User: The target is 5-carboxymethyl-2-hydroxymuconate isomerase from Betaproteobacteria.

Target sequence: MPHLNIEYSKNLSGFNPRLALQQLNNALIESGHFVEGDIQSRAIGFDDFLIGNVDEGRAFIHIKLRLLSGRSAEVKKSLSDALIQALKIDNPQQLNISIRAEIIDIDRGSYGSKNVAS

Starting minibinder: QDYSELRAAAEQPNAYGEVEIDLAGKAGTYPVIRVNFSGAHARIRYASKEPIPLEAKVIARFRVASLEYLADAEVLEDEPDEKIVSILRMVRLN

The predicted pose of the binder on its target:
């Protein structure tokens, strides 16, 4: 089950985190590596952030995709590239925006799961 | 690959039986939870606690309603209690 997180700086006035989640989930669906209903994504914005030692003109978006371990490095690189490419950002503030995606293996030995059916 | 026959069979009540998953000559038989259809893809979700390598190529033999199939498939997911294989190609046996 893939778990996607977006972390971003709240100074991004042109950024819509809900739209970004849709863009990223669609990219994961189109990759062919997941079942649509298994993709769980969420976003959190930071009021307090610092990039280096400069308080203005800088912003970040950091995408984290957590997967159970065992996929190849080639598959994981293709996923990080697809996520970066799917994210469409307007920059009307002319900020320096750092956009990064990483793929993180989940430890199988400690991963728990449960479903509650309705 | 045309999944319209399989999709129609999967809509019948109590359609799902078991799937035999053969990895490199070692086979196990497991209950099918669901077959998912998305775009050009058909994927078998089955109940198993037996670890299986992601991206591994397997042979899947399964029945949905009265229809029997043999498929080449690839492991998409290895959850603790559930696995998913994606059908690459299949033939009907009956």
């Amino acid at each position: 089950m893939p778990h996607l997180n977006i972390e971003y700086s709240k100074n991004l006035s042109g950024f819509n985190p809900r739209l970004a989640l849709q863009q990223l989930n669609n990219a994961l669906i189109e990759s062919g590596h997941f079942v649509e209903g298994d993709i769980q994504s969420r976003a959190i914005g930071f009021d307090d952030f610092l990039i280096g030692n400069v308080d203005e003109g800088r912003a970040f978006i950091h995408i984290k995709l957590r997967l159970l371990s065992g996929r190849s490095a080639e598959v994981k690189k293709s996923l990080s590239d697809a996520l970066i490419q799917a994210l469409k950002i307007d920059n009307p503030q002319q900020l320096n925006i750092s956009i990064r995606a990483e793929i993180i293996d989940i430890d199988r030995g400690s991963y728990g799961s449960k479903n509650v059916a309705s | 690959q045309d999944y319209s026959e399989l999709r129609a069979a999967a809509e019948q009540p109590n359609a799902y039986g078991e799937v035999e998953i053969d990895l490199a000559g070692k086979a196990g038989t497991y209950p099918v939870i669901r077959v998912n259809f998305s775009g050009a893809h058909a994927r078998i979700r089955y109940a198993s606690k037996e670890p299986i390598p992601l991206e591994a190529k397997v042979i899947a033999r399964f029945r949905v309603a009265s229809l029997e199939y043999l498929a080449d498939a690839e492991v998409l997911e290895d959850e603790p209690d559930e696995k998913i294989v994606s059908i690459l190609r299949m033939v009907r046996l009956n």

Expert: All structures and outcomes here are computed rather than measured, with each edit judged by how a model scores the predicted interface.

User: What does Leu76Val do to the binder?

Expert: Leu76, in strand 6, rests against target His33, and its backbone hydrogen-bonds to target Arg71. Predicted affinity is far lower with valine. No reliable pose emerges, so contacts cannot explain the drop. The starting design remains the template.

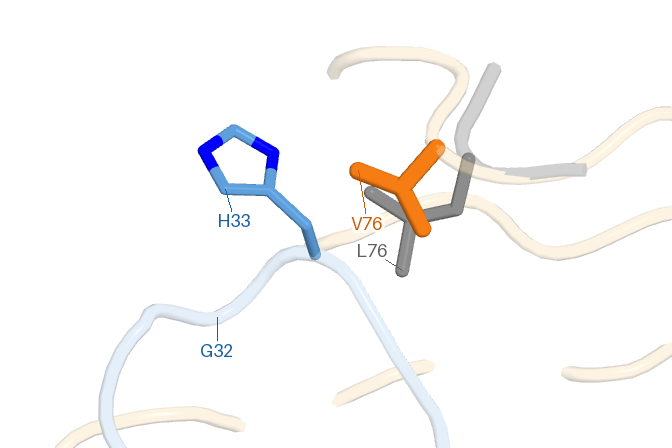
Leu76Val near target Gly32 and His33, with the old side chain gray, the new one orange and target residues blue. In every panel, a dashed line is a polar contact in that particular model; the text goes by what most predictions agree on, which may be fewer bonds.

User: What about Asn36Asp + Arg43Phe + Pro80Ala?

Expert: Asn36 in strand 3 grazes target Val35, Arg43 in strand 4 hydrogen-bonds to the backbone of target Gly32 and Phe34, and loop residue Pro80 lies against target Tyr111. This variant is far superior by the score and becomes the template. Asp36 and Phe43 both pack against target Val35, Phe43 also covers target Gly32, and Ala80 makes no lasting contact. Binder Ser38 gains contact with target Val35 and a hydrogen bond to the backbone of target Glu36. Better burial of that valine may help, but no single edit can take the credit.

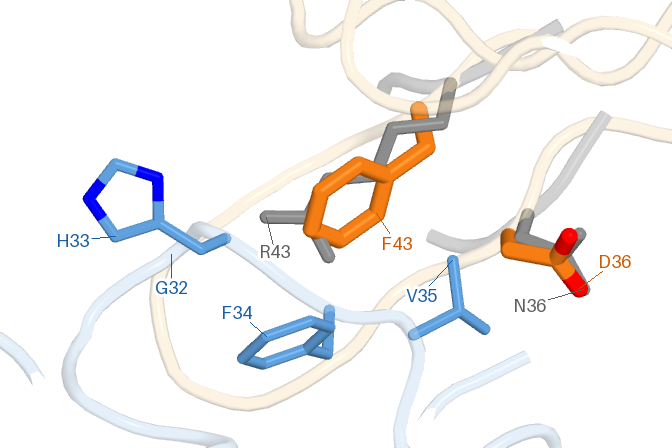
Arg43Phe and Asn36Asp beside target Gly32 through Val35.

User: And Glu77Lys?

Expert: Glu77, in strand 6, hydrogen-bonds to the backbone of target Met1 and forms a salt bridge with target Arg71. The edit is predicted to be very harmful. The binder cannot be placed with confidence, plausibly because a positive charge replaces the arginine's acidic partner.

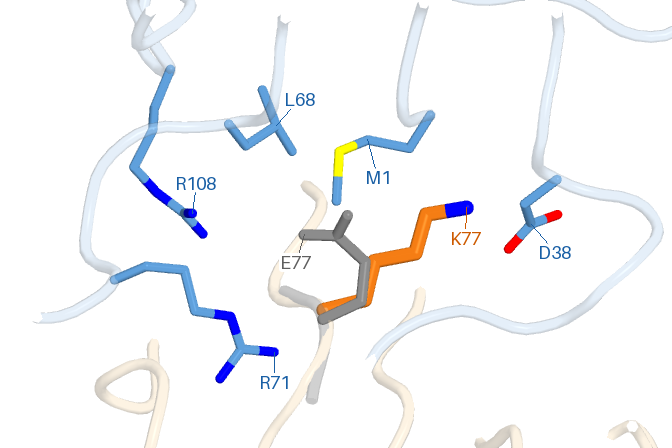
Glu77Lys with target Met1, Leu68 and Arg71.

User: How does Arg45Tyr + Leu54Tyr + Leu76Pro fare?

Expert: Arg45 in strand 4 pairs with target Asp38, loop residue Leu54 touches target Gly70 and Arg71, and Leu76 meets target His33 and Arg71. Predicted affinity is much lower, and the pose is uncertain. Losing a salt bridge or putting proline into a strand could be responsible, but the edits are not separated here.

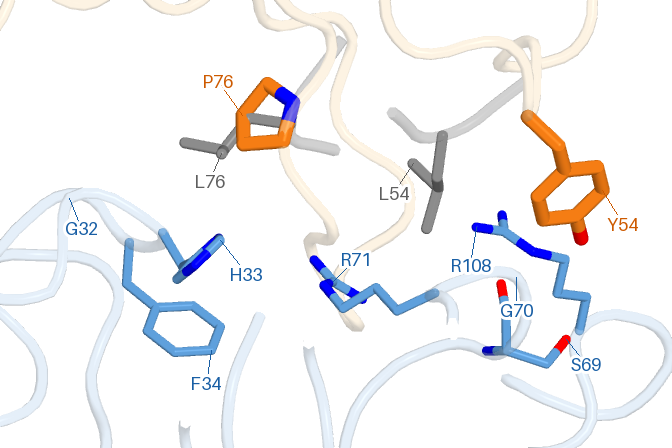
Leu54Tyr and Leu76Pro, laid onto the template's pose, near target His33, Gly70 and Arg71.

User: What happens with Ala80Pro?

Expert: Ala80 has no steady partner on the target. Restoring proline is predicted to be helpful, and the edit joins the template. Pro80 again meets target Tyr111, while binder Glu79 gains packing and a hydrogen bond with that tyrosine. The rigid ring probably steadies the loop as well as adding contact.

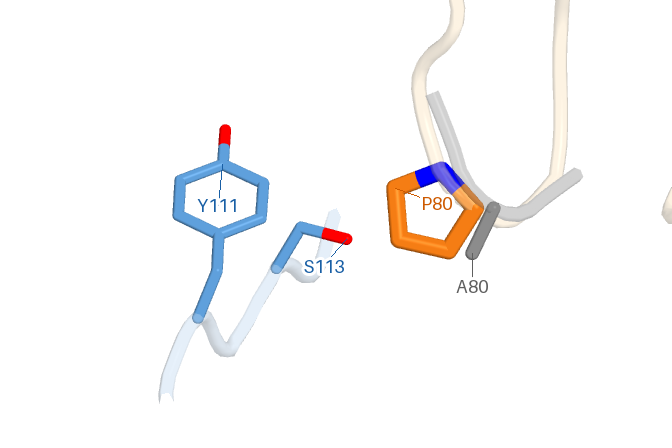
Ala80Pro near target Tyr111 and Ser113.

User: And Asp36Phe?

Expert: Asp36 sits against target Val35. The variant is far inferior by the score and has no dependable pose. Although valine is hydrophobic, there may be too little room here for a phenyl ring.

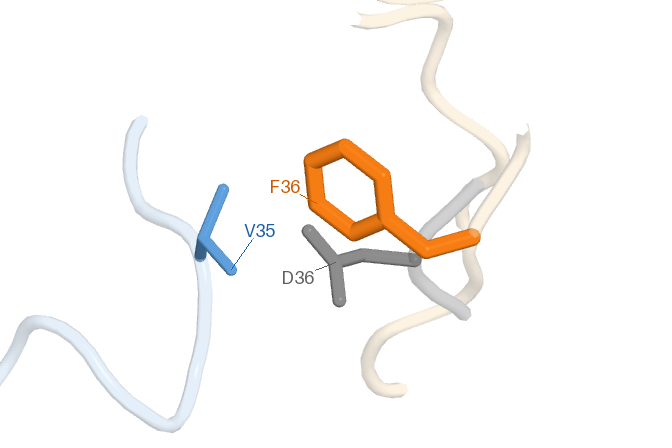
Asp36Phe beside target Val35.

User: What does Glu77Phe do?

Expert: Glu77 links target Met1 and Arg71 through polar contacts. Predicted affinity is far lower. Phe77 only brushes target Met1 and Leu68. Binder Glu79 loses its hydrogen bonds to target Met1 and Tyr111 and its packing against target Leu68. New contacts from binder His41 to target Glu30 and binder Leu54 to target Arg108 do not compensate. Together with the lysine result, this suggests that the acidic group matters.

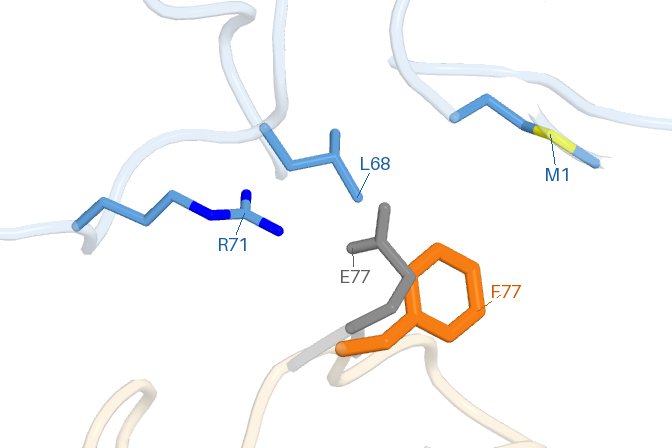
Glu77Phe among target Met1, Leu68 and Arg71.

User: What about Leu76Val on the current template?

Expert: Leu76 still touches target His33 and bonds through its backbone to target Arg71. This time the edit is predicted to be helpful, and it is carried forward. Val76 keeps both contacts, and binder His41 gains a hydrogen bond to the backbone of target Glu30. Valine suits strands, but the same edit scores far worse on the starting design. Its effect seems to depend on the surrounding sequence in a way its own contacts do not explain.

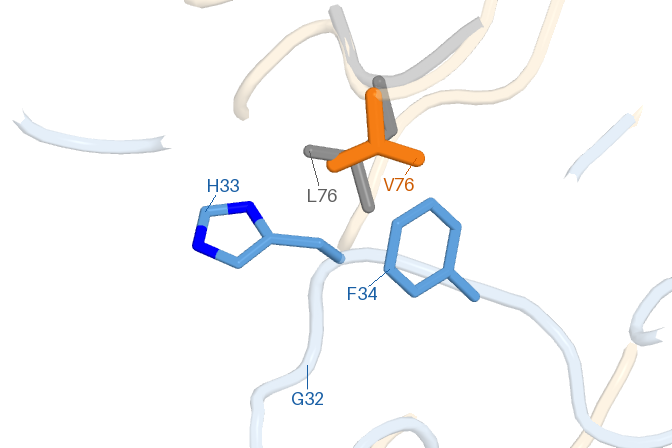
Leu76Val beside target Gly32, His33 and Phe34.

User: And Phe43Tyr?

Expert: Phe43 covers target Gly32, Phe34 and Val35. The edit is predicted to be harmless but brings no gain, so the template stays. Tyr43 keeps that packing and adds hydrogen bonds to the backbone of target Gly32 and Phe34. These may only repay the cost of taking the hydroxyl out of water.

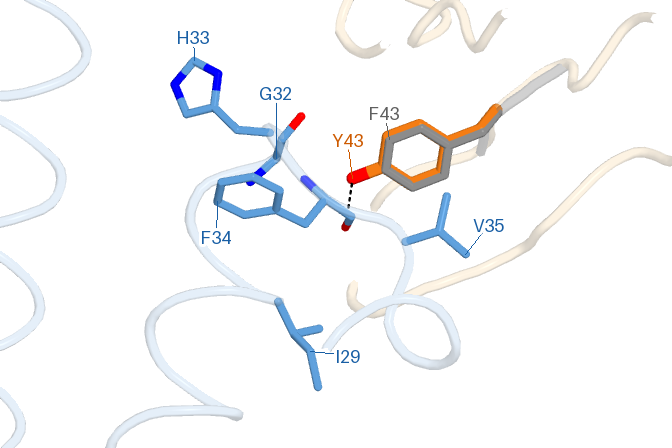
Phe43Tyr with target Gly32, Phe34 and Val35.

User: How about His41Asn + Glu55Asp + Glu82Asn?

Expert: His41, in strand 4, bonds to the backbone of target Glu30 and touches target Gly32. Glu55, in strand 5, lies against target Arg71, Ser72 and Val75, hydrogen-bonding to the serine's backbone and side chain. Glu82, in strand 7, grazes target Asn115. The variant is far inferior by the score. Asn41 and Asp55 make only faint contacts, Asn82 has no steady one, and binder Glu79 and Pro80 let go of target Tyr111. The shorter side chains may not reach their partners, though the blame cannot be divided.

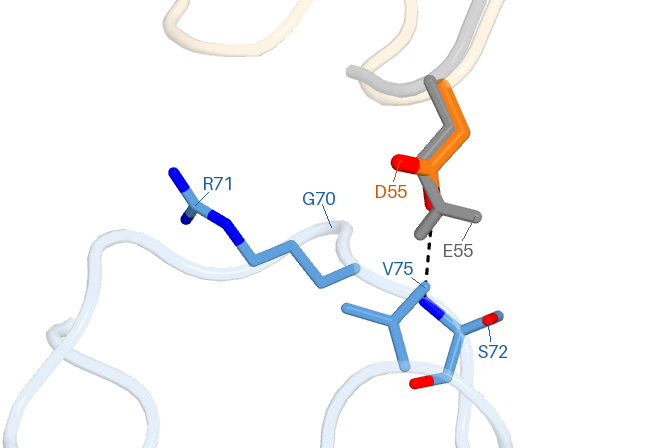
Glu55Asp near target Arg71, Ser72 and Val75.

User: What does Val76Ile change?

Expert: Val76 contacts target His33 and, through its backbone, target Arg71. Predicted affinity is about the same, and the template keeps valine. Ile76 makes the same contacts, so its extra carbon seems to fit without contributing.

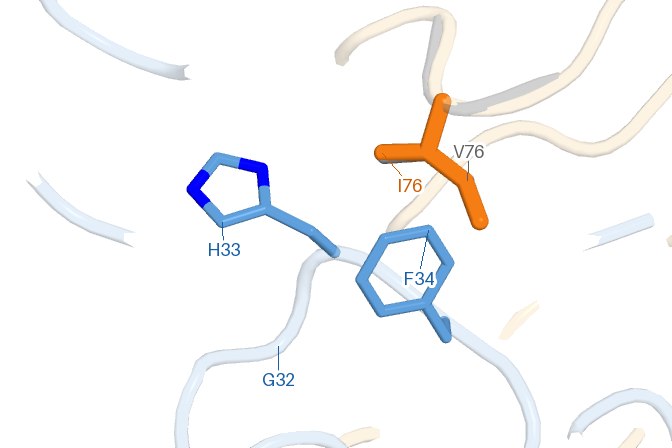
Val76Ile beside target Gly32, His33 and Phe34.

User: And His41Arg + Glu55Asp + Val76Ile?

Expert: His41 meets target Glu30 and Gly32, Glu55 bonds to target Ser72, and Val76 meets target His33 and Arg71. The combination is predicted to be harmful. Arg41 and Ile76 preserve the old contacts, with Ile76 adding target Phe34, but Asp55 loses the serine hydrogen bonds. Binder Phe43 also leaves target Gly32, and binder Glu77 loses its salt bridge. Since Val76Ile alone is neutral and both Asp55 variants fall behind, the shorter acid is the main suspect, although it is never tested alone.

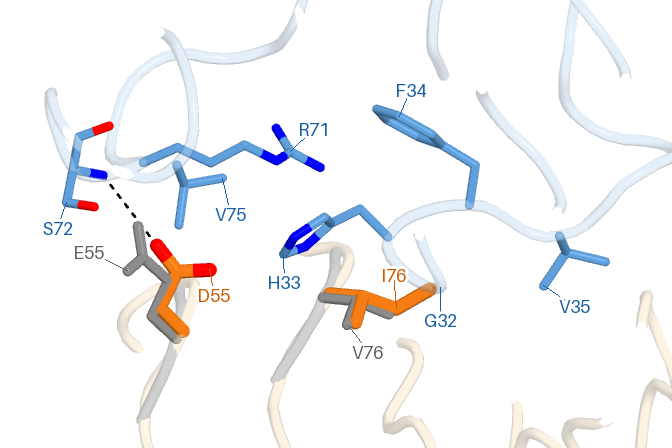
Glu55Asp and Val76Ile with target His33, Phe34, Arg71 and Ser72.

User: What about Leu54Phe?

Expert: Leu54 leans on target Gly70 and Arg71. The variant is level with the template by the score and is not kept. Phe54 reaches target Leu68 and Ser69 as well, but packing is lost between binder Glu55 and target Arg71, and between binder Asp78 and target Arg108. The gains and losses may cancel.

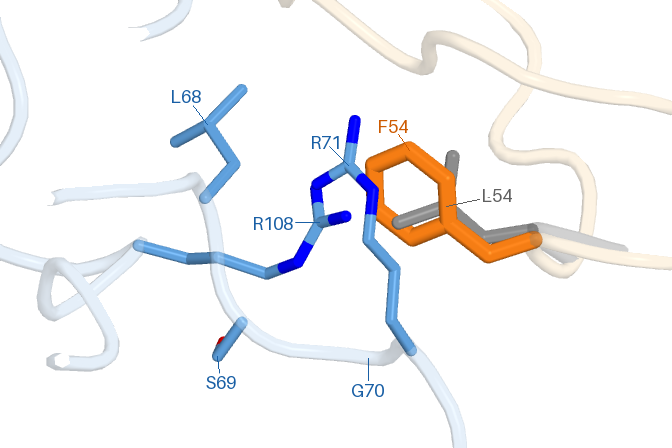
Leu54Phe near target Leu68 through Arg71, and Arg108.

User: How does Ile84Arg do?

Expert: Ile84, in strand 7, presses against target Val35. Predicted affinity is much lower. Arg84 retains that contact and forms a salt bridge with target Asp38, but binder Arg45 loses its own bridge to that aspartate. Binder Ser38 and Asp78 also lose packing against target Glu36 and Arg108, respectively. The new arginine probably competes for a partner that is already taken.

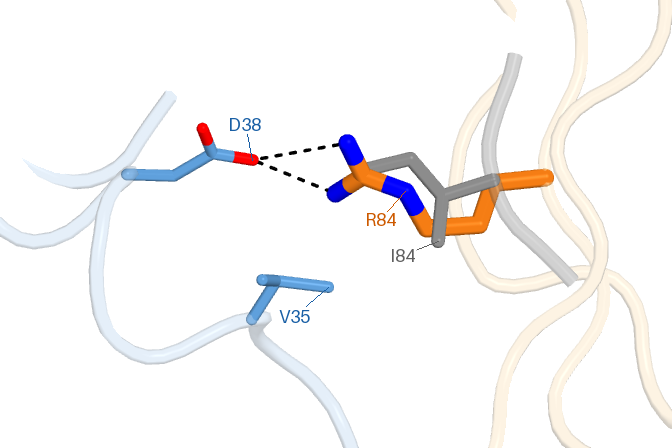
Ile84Arg with target Val35 and Asp38.

User: And Arg45Asn?

Expert: Arg45 supplies the salt bridge to target Asp38. The edit is predicted to be very harmful, leaving no trustworthy pose. Asparagine is short and neutral, and both variants lacking Arg45 fare badly, which points to a need for this charge pair.

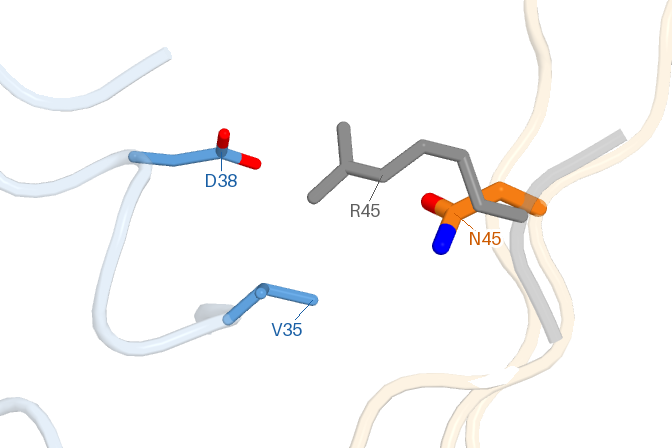
Arg45Asn near target Val35 and Asp38.

User: What does Ser86Arg do?

Expert: Ser86, in strand 7, hardly reaches target Gly32. Predicted affinity is higher, and this variant becomes the template. Arg86 packs against that glycine and hydrogen-bonds to its backbone, probably because the longer side chain spans a gap that serine cannot.

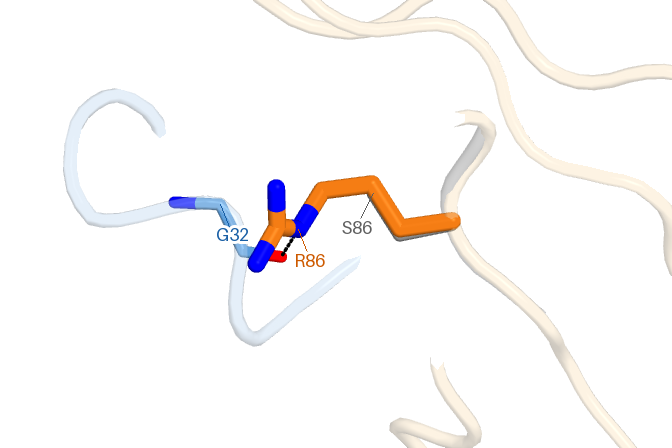
Ser86Arg beside target Gly32.

User: Which design is best overall, and what does this target want from a binder?

Expert: The best carries Asn36Asp + Arg43Phe + Leu76Val + Ser86Arg. It is far superior to the start by the score, with a confidently predicted interface.

Its sequence: QDYSELRAAAEQPNAYGEVEIDLAGKAGTYPVIRVDFSGAHAFIRYASKEPIPLEAKVIARFRVASLEYLADAEVVEDEPDEKIVRILRMVRLN

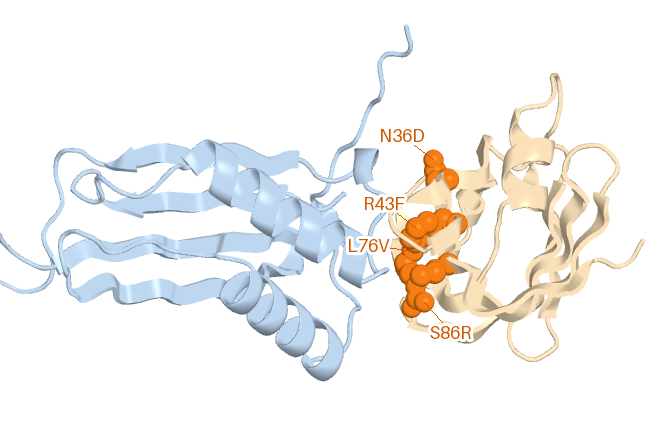
The final complex, with the target pale blue, the binder pale orange and side chains that differ from the start as orange spheres.

Around the target loop from Gly32 to Val35, the predictions favor an aromatic ring at binder position 43, a compact residue such as aspartate at 36, isoleucine at 84 and, in this background, valine or isoleucine at 76. Binder Ser38, His41 and Arg86 add hydrogen bonds to the target backbone in and beside that loop.

They also favor keeping the charge pairs: binder Arg45 with target Asp38, binder Glu77 with target Arg71, and binder Asp78 with target Arg108, though Asp78 is never edited. Binder Glu55 appears to need its full length to reach target Ser72, binder Pro80 and Glu79 hold target Tyr111, and binder position 54 accepts leucine or phenylalanine.

The predictions argue against removing the charges at binder positions 45 and 77, placing a bulky ring at 36, or adding a rival arginine at 84. Aspartate at 55 and proline at 76 are also suspect, though seen only alongside other edits.